The target is a bacterial DUF1987 domain-containing protein.

Target sequence: MENLFIQGNTDTPTISFDTHKNSFEVSGKIMPEDAAKCFEPMRNWFIDHGKLLKNQTKIVFKLDYINLESCKELLNLLILVEKSILLEGNSIEIDWYVKENNSIVQDTGQDLAELIKIPVNFKKY

Starting binder sequence: LSPEQRRQIAAILPEVAGLRKALGGSPEENARELERIRVFFVRFLERINRHERRQTARRLGLPPN

In silico complex, binder last:
């Protein structure tokens, strides 16, 4: 099972999927010019490796901001993960980190948690 | 929502609906899920609009379409 690492910049996320540590994190600001291209490596990674994930795997999101097109791509990614994990009977959860006073990210995470079947755990940092 | 924001949601929903259809379920269930997804994006844009009213547009860092 291969790792995925993409270093972000001011407007694109850092993606760090480390299979040896069982650590899967997306962090930073998600405002790319091409949201579909930005999310493509993660989508392909879950297609290739999603069935190999261990039970009780957590995907960590530490977002500073997300624009509309990226929010659509995130929802599509999470629907894919939900299908891949639920069909295989594995447990997966989301740890959604929110900085104090970031109401856009906080409220988006709350609405997302009601929309998907993947359990979402809210954390402060 | 502005007319442009409504067009953006209308363009998004067919893509998400195609993915939801691939997950199966009854036609009634799929219609309810699509409506829930539409409401999600409406609420998302309303949050952006509230934030923008409180701050300048350039501080929001909104990308081009």
């Amino acid at each position: 099972m291969e790792n995925l690492f993409i270093q972000g910049n001011t407007d694109t996320p850092t993606i760090s999927f480390d299979t040896h540590k069982n650590s899967f994190e997306v962090s930073g600001k998600i405002m790319p010019e091409d949201a579909a291209k930005c999310f493509e490596p993660m989508r392909n990674w879950f297609i290739d490796h999603g069935k190999l994930l261990k039970n009780q795997t957590k995907i960590v999101f530490k977002l500073d901001y997300i624009n509309l097109e990226s929010c659509k791509e995130l929802l599509n990614l999470l629907i894919l993960v939900e299908k891949s994990i639920l069909l295989e009977g594995n447990s997966i959860e989301i740890d959604w980190y929110v900085k104090e006073n970031n109401s856009i990210v906080q409220d988006t995470g709350q609405d997302l948690a009601e929309l998907i079947k993947i359990p979402v755990n809210f954390k402060k940092y | 929502l502005s007319p442009e924001q409504r067009r953006q949601i209308a363009a998004i929903l067919p893509e998400v609906a195609g993915l939801r259809k691939a997950l199966g379920g009854s036609p009634e269930e799929n219609a309810r899920e699509l409506e829930r997804i539409r409401v999600f994006f409406v609420r998302f844009l309303e949050r952006i609009n509230r934030h923008e009213r409180r701050q300048t547009a350039r501080r929001l860092g909104l990308p081009p379409n």

All structures and outcomes here are computed predictions, and none is an experimental measurement.

## Variant 1

R20D/I37L/L45P is predicted to weaken binding greatly. In the starting binder, Arg20 rests against target Ile79, Ile37 against Leu75 and Leu115, and Leu45 against Leu68. The variant cannot be placed reliably, so its contacts are unknown. Proline may disrupt the binder's second helix, although the three mutations cannot be judged separately.

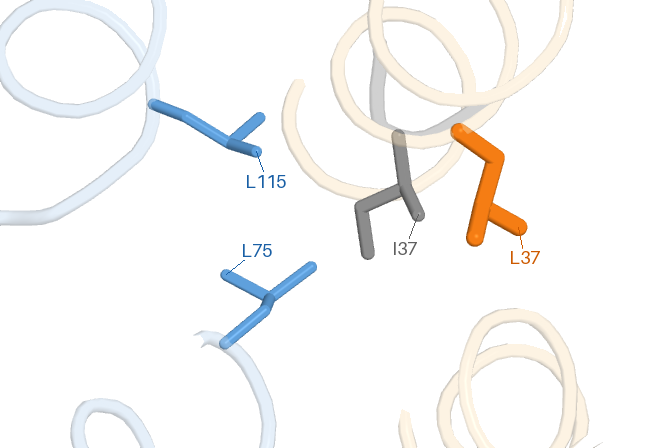
I37L, overlaid on the earlier pose, near target Leu75 and Leu115, with the old side chain gray, the new one orange and target residues blue. In every panel, a dashed line is a polar contact in that particular model; the text follows the consensus of the predictions, so the two can differ.

## Variant 2

With F40M/H51W, the modelled interface deteriorates. Binder Met40 retains the contacts with target Cys71, Asp111 and Leu115 but loses Leu112, while Trp51 touches target Ile104 as histidine did. A flexible methionine probably fills this largely nonpolar site less well than an aromatic ring.

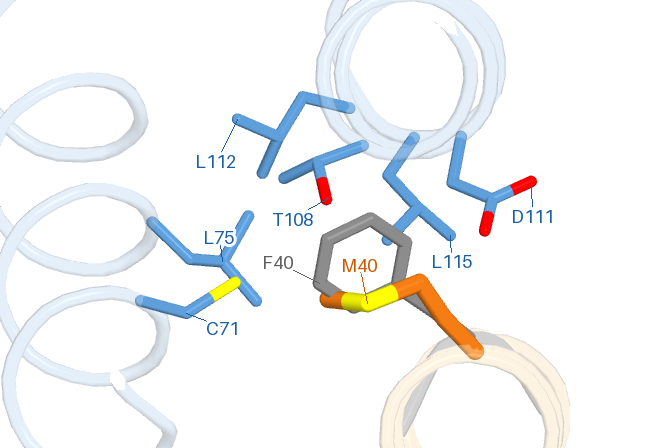
F40M among target Cys71, Asp111, Leu112 and Leu115.

## Variant 3

E4R/V16T is superior by the score and becomes the parent sequence. Binder position 4 has no stable target contact with either side chain. Val16 only grazed the target, whereas the similarly sized Thr16 meets target Leu75 and hydrogen-bonds to Asn76.

Elsewhere, binder Glu15 gains a hydrogen bond to target Asn76, and Arg20 engages target Glu82 and the Leu115 backbone, while Leu23 and Ile37 lose some packing. The benefit may come from this wider adjustment.

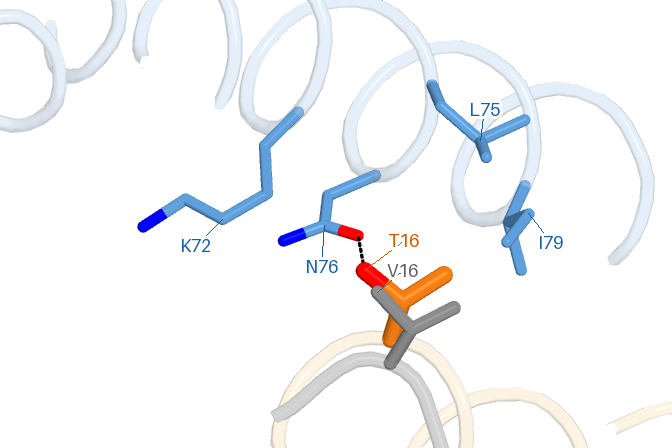
V16T beside target Lys72, Leu75, Asn76 and Ile79.

## Variant 4

The modelled interface improves with R6E/A17G/R20L, and all three mutations are carried forward. Binder positions 6 and 17 make no lasting target contact. Leu20 stays against target Ile79 but gives up arginine's bonds to Glu82 and the Leu115 backbone. Binder Leu23 now reaches target Leu80, and Glu33 pairs with target Lys83, though close to the negative Glu82. Leucine may suit its nonpolar neighbour, but these mixed changes do not clearly explain the gain.

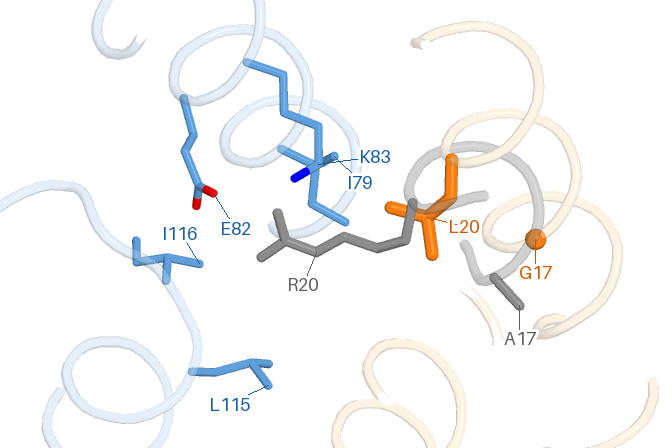
R20L and A17G, with target Ile79, Glu82, Lys83 and Leu115.

## Variant 5

F41Q/L45V is far inferior by the score. Binder Phe41 lies against target Leu68, Cys71, Lys72 and Leu75, all of which glutamine merely brushes. Val45 preserves the contact with target Leu68, so the likelier cause is the exchange of a large hydrophobic ring for a polar amide.

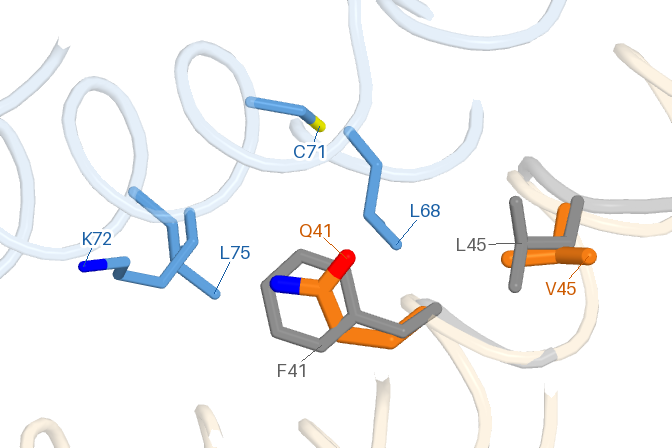
F41Q and L45V facing target Leu68, Cys71, Lys72 and Leu75.

## Variant 6

T16V/E33M/R47K leaves predicted binding about the same, and the parent sequence stays. Binder Val16 loses the hydrogen bond to target Asn76, and Met33 trades charged neighbours for packing against target Leu115. Lys47 keeps the salt bridge to target Asp111 but loses Thr108. Either the lost hydrogen bonds matter little or the new packing offsets them.

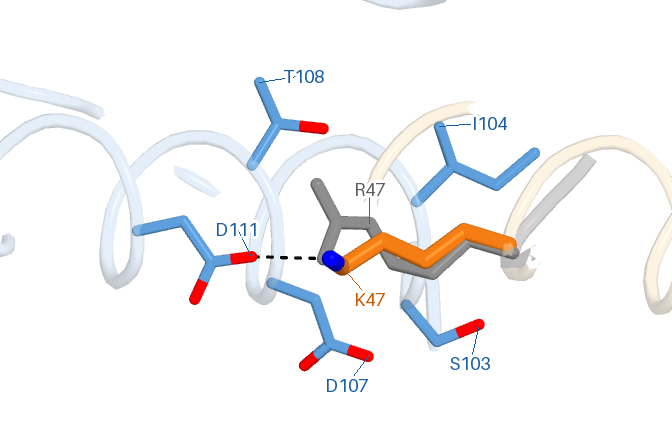
R47K near target Asp107, Thr108 and Asp111.

## Variant 7

P14V/E29A/E33R is predicted to strengthen binding, giving a new parent sequence. Of these binder positions, only 33 steadily contacts the target. Glu33 paired with target Lys83 but sat near the like-charged Glu82. Arg33 instead forms a salt bridge with Glu82 and a hydrogen bond to the Leu115 backbone. Turning repulsion into attraction is a plausible explanation, although removing a proline from the first helix may also help.

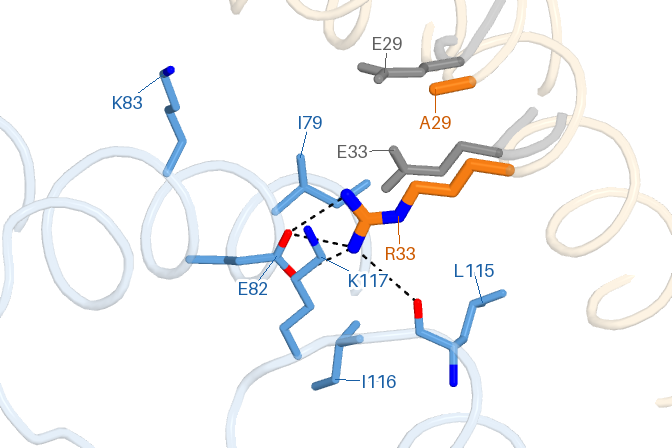
E33R and E29A, with target Glu82, Lys83 and Leu115.

## Variant 8

Q8D/I37F/F44W is inferior to the parent sequence by the score. Binder Asp8 largely loses glutamine's contact with target Leu68, while Phe37 adds one with Ile79. Trp44 hydrogen-bonds to target Thr108 but leaves Ile66, and binder Phe40 loses target Cys71. The bulkier rings may disturb a surface that already fits closely.

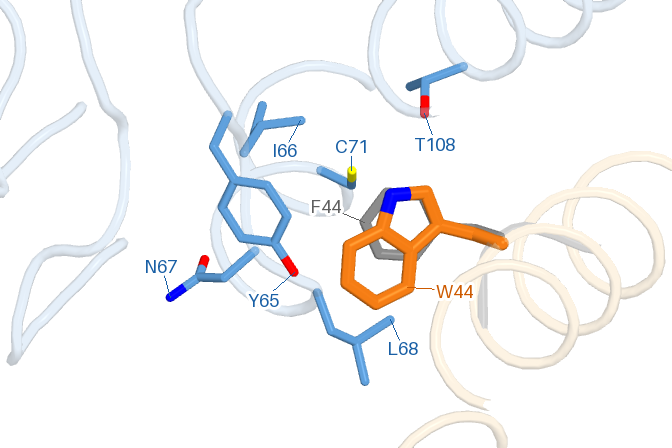
F44W beside target Ile66, Asn67, Leu68, Cys71 and Thr108.

## Variant 9

The modelled interface deteriorates with E15Q/I37M/R43K. Binder Gln15 replaces the salt bridge to target Lys72 with a hydrogen bond. Met37 adds contact with target Ile79, and Lys43 maintains the bridge to Asp111. The missing charge at position 15 is the most visible cost, though it is not tested alone.

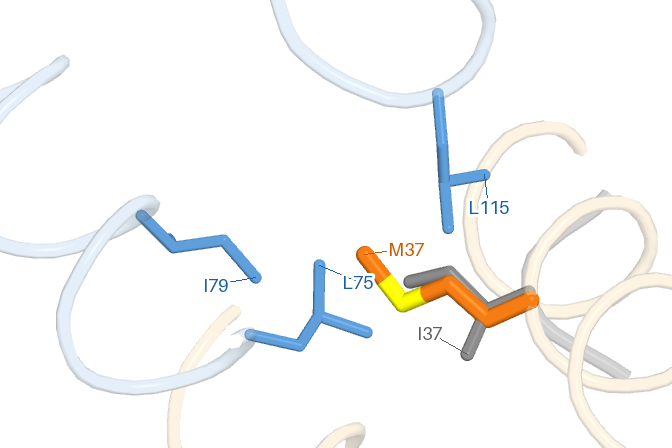
I37M against target Leu75, Ile79 and Leu115.

## Variant 10

T16H/L23W/F40V is predicted to weaken binding sharply. Binder His16 and Trp23 both touch more of the target than their predecessors, but Val40 loses target Cys71, Thr108 and Leu112. Extra contact along the first helix apparently cannot make up for a small side chain at position 40, and the larger residues may carry costs of their own.

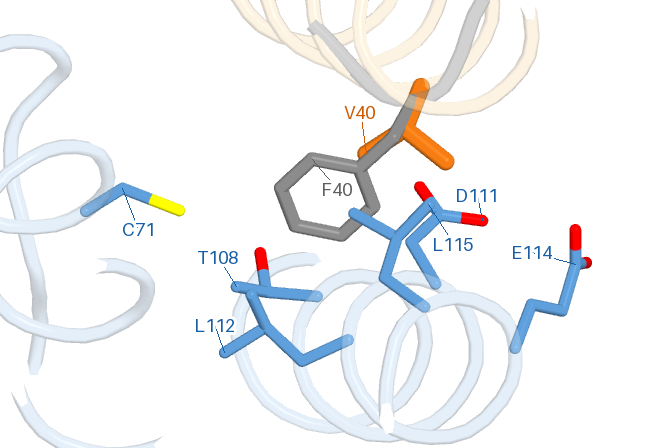
F40V with target Cys71, Thr108, Asp111, Leu112 and Leu115.

## Variant 11

Under R36G/R43F/R47E, the modelled interface deteriorates severely. Binder Arg36 bonded to the backbone of target Glu114, while Arg43 and Arg47 both paired with target Asp111. None of the replacements holds a steady contact, and the binder shifts. Removing positive charges and adding a negative one probably mismatches this acidic stretch of the target.

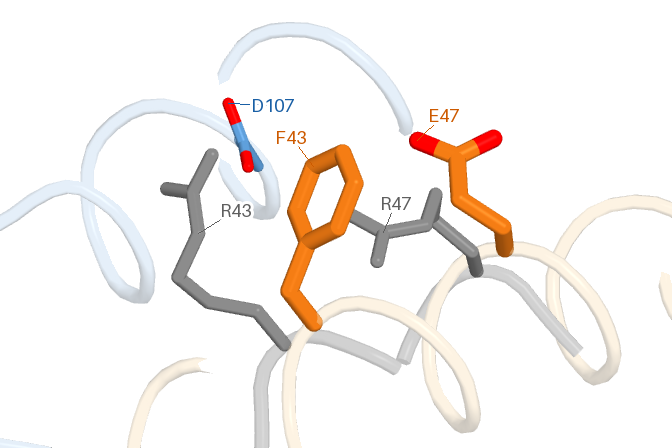
R47E and R43F near target Asp107, with the old binder overlaid on the new pose.

## Variant 12

T16F/E28A/R33M is roughly level by the score and is not adopted. Binder Phe16 exchanges a hydrogen bond for packing along target Lys72, Leu75, Asn76 and Ile79. Met33 touches target Leu115 but lacks arginine's polar bonds, and position 28 stays out of contact. Gains and losses may cancel, and neither Thr16 nor Arg33 appears indispensable.

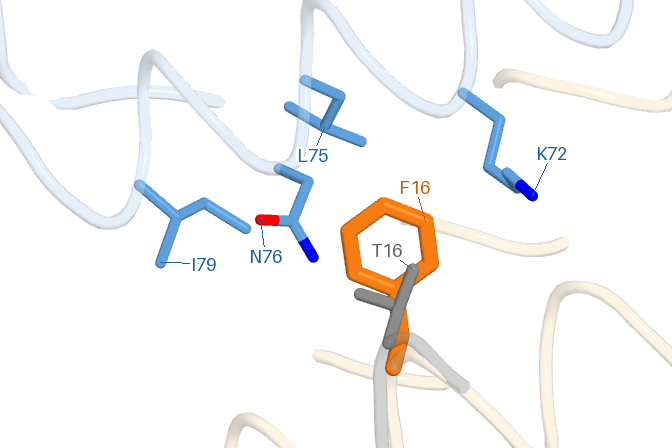
T16F alongside target Lys72, Leu75, Asn76 and Ile79.

## Variant 13

Binding is predicted to weaken with E15R/F44V/L45A. Binder Arg15 puts a positive charge beside target Lys72, where glutamate made a salt bridge. Val44 keeps target Leu68 and Cys71 but loses Ile66, Asn67 and Thr108, and Ala45 scarcely reaches Leu68. Repulsion and thinner packing could both contribute.

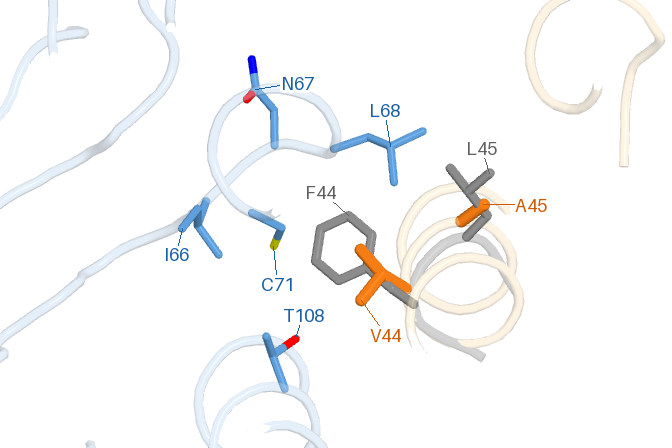
F44V and L45A near target Ile66, Asn67, Leu68, Cys71 and Thr108.

## Variant 14

By the score, L20Y/F44L is inferior. Binder Tyr20 meets target Ile79 as leucine did. Leu44, like valine before it, holds only target Leu68 and Cys71, and in both variants binder Ile48 loses target Tyr65 and Ile104. This suggests that Phe44 both covers its own site and helps position the next helical turn.

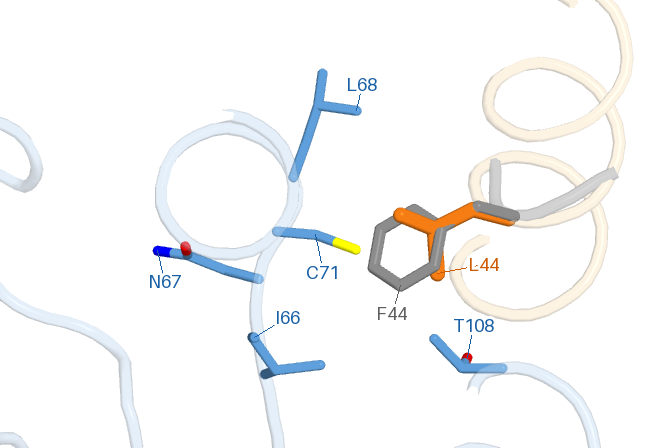
F44L among target Ile66, Asn67, Leu68, Cys71 and Thr108.

## Variant 15

E15D/T16K/F41N makes the modelled interface deteriorate markedly. The binder's shorter Asp15 hydrogen-bonds to target Asn76 but no longer pairs with Lys72. Lys16 adds contacts with target Leu75 and the Lys72 backbone, while Asn41 retains only a glancing touch on Leu68. As in variant 5, a large loss accompanies a polar replacement of Phe41.

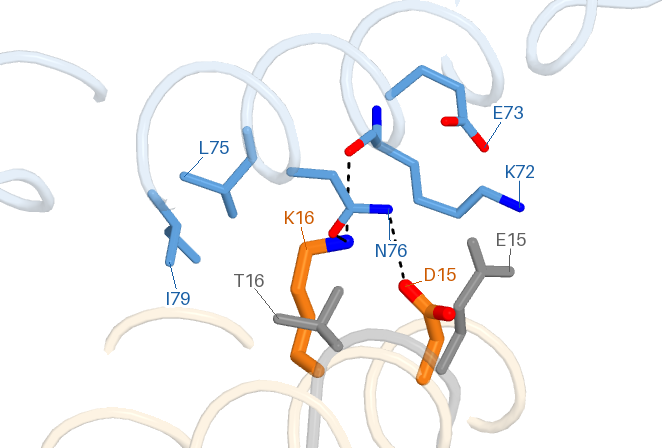
T16K and E15D beside target Lys72, Glu73, Leu75 and Asn76.

## Variant 16

F40L/R43K/I48V is predicted to weaken binding. Binder Leu40 loses target Cys71 and Thr108, Val48 falls short of target Tyr65 and Ile104, and His51 also leaves Ile104. Lys43 still pairs with target Asp111. Each mutation preserves chemical class, so side-chain size and shape probably matter here.

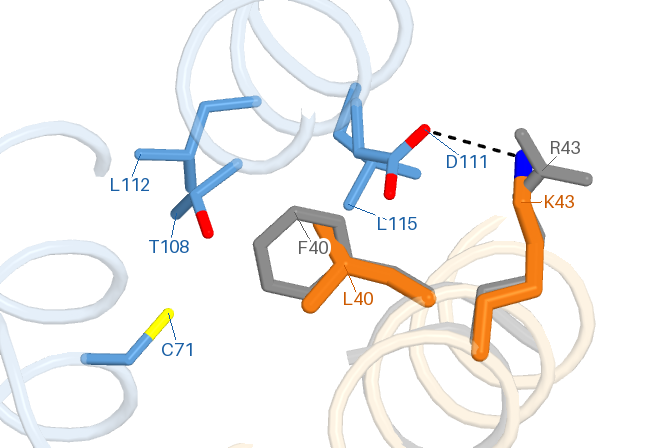
F40L and R43K with target Cys71, Thr108, Asp111, Leu112 and Leu115.

## Variant 17

The score places E15W/F41V/R47H far below the parent sequence. Binder Trp15 loses target Lys72, and His47 gives up Thr108 and Asp111 for contact with Ile104 and a hydrogen bond to Asp107. Val41 only skims target Leu68, suggesting that hydrophobicity without bulk is insufficient there. Any of these losses may contribute.

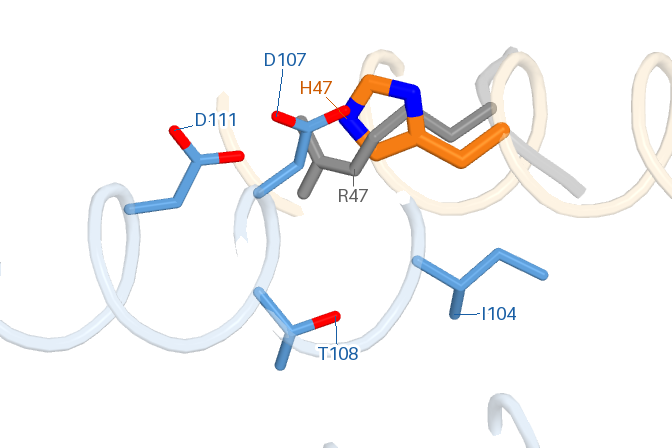
R47H near target Ile104, Asp107, Thr108 and Asp111.

## Variant 18

With L20A/R47E, the modelled interface deteriorates. Binder Ala20 no longer reaches target Ile79. Glu47 finds a hydrogen bond to target Ser103, but loses the Asp111 salt bridge and brings its negative charge near Asp107. Both lost packing and charge mismatch are plausible causes.

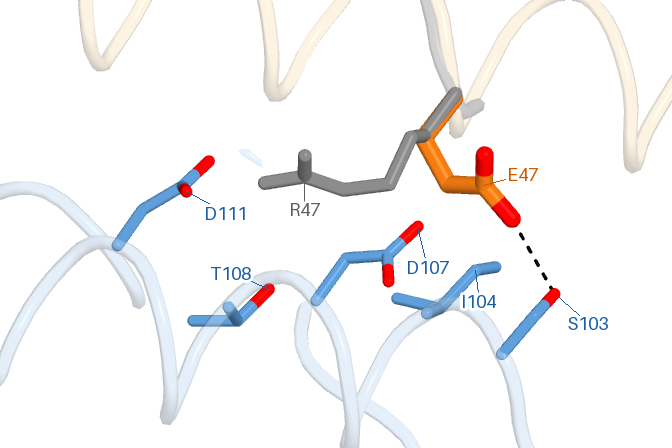
R47E beside target Ser103, Ile104, Asp107 and Asp111.

## Variant 19

L23Q/R36H leaves the modelled interface about as good as before and is not kept. Binder Gln23 stays against target Lys83 and adds a hydrogen bond to the Ile79 backbone, while His36 loses the bond to the backbone of target Glu114. These positions seem fairly tolerant, unless the effects cancel.

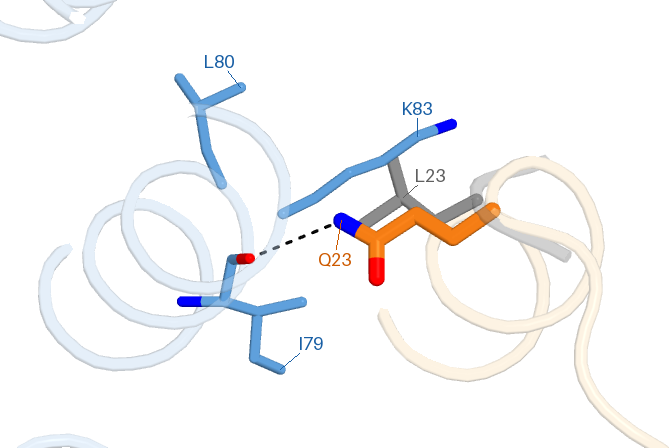
L23Q near target Ile79, Leu80 and Lys83.

## The final design

The best design is variant 7, which carries E4R/R6E/P14V/V16T/A17G/R20L/E29A/E33R and is far superior to the start by the score. Its interface is predicted with confidence.

Final binder sequence: LSPRQERQIAAILVETGGLLKALGGSPEANARRLERIRVFFVRFLERINRHERRQTARRLGLPPN

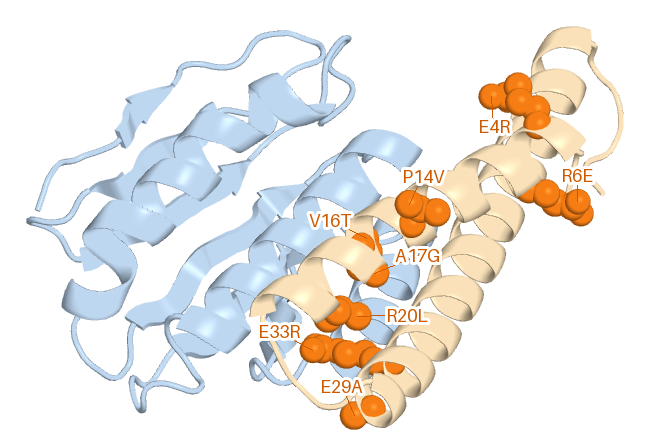
The final complex, with the target pale blue, the binder pale orange and side chains that differ from the start as orange spheres.

## What the predictions favor

Because mutations come in groups, preferences at single positions are inferences. The predictions favor a core of phenylalanines at binder positions 40, 41 and 44, covering the target surface around Leu68, Cys71, Leu75, Thr108, Leu112 and Leu115. Aliphatic side chains extend this patch: binder Leu20 on target Ile79, Ile37 on Leu75 and Leu115, Leu45 on Leu68, and Ile48 on Tyr65 and Ile104.

Around the core, they favor complementary charges: binder Glu15 for target Lys72, and positive residues at 43 and 47 for target Asp111. Binder Arg33 suits target Glu82, although positions 16, 23, 33 and 36 each accept alternatives in some combinations.

The predictions argue against smaller or polar replacements for the phenylalanines, acidic residues facing target Asp107 and Asp111, loss of the Lys72 salt bridge, and proline within the binder's second helix. Added bulk and additional contacts do not by themselves ensure stronger predicted binding.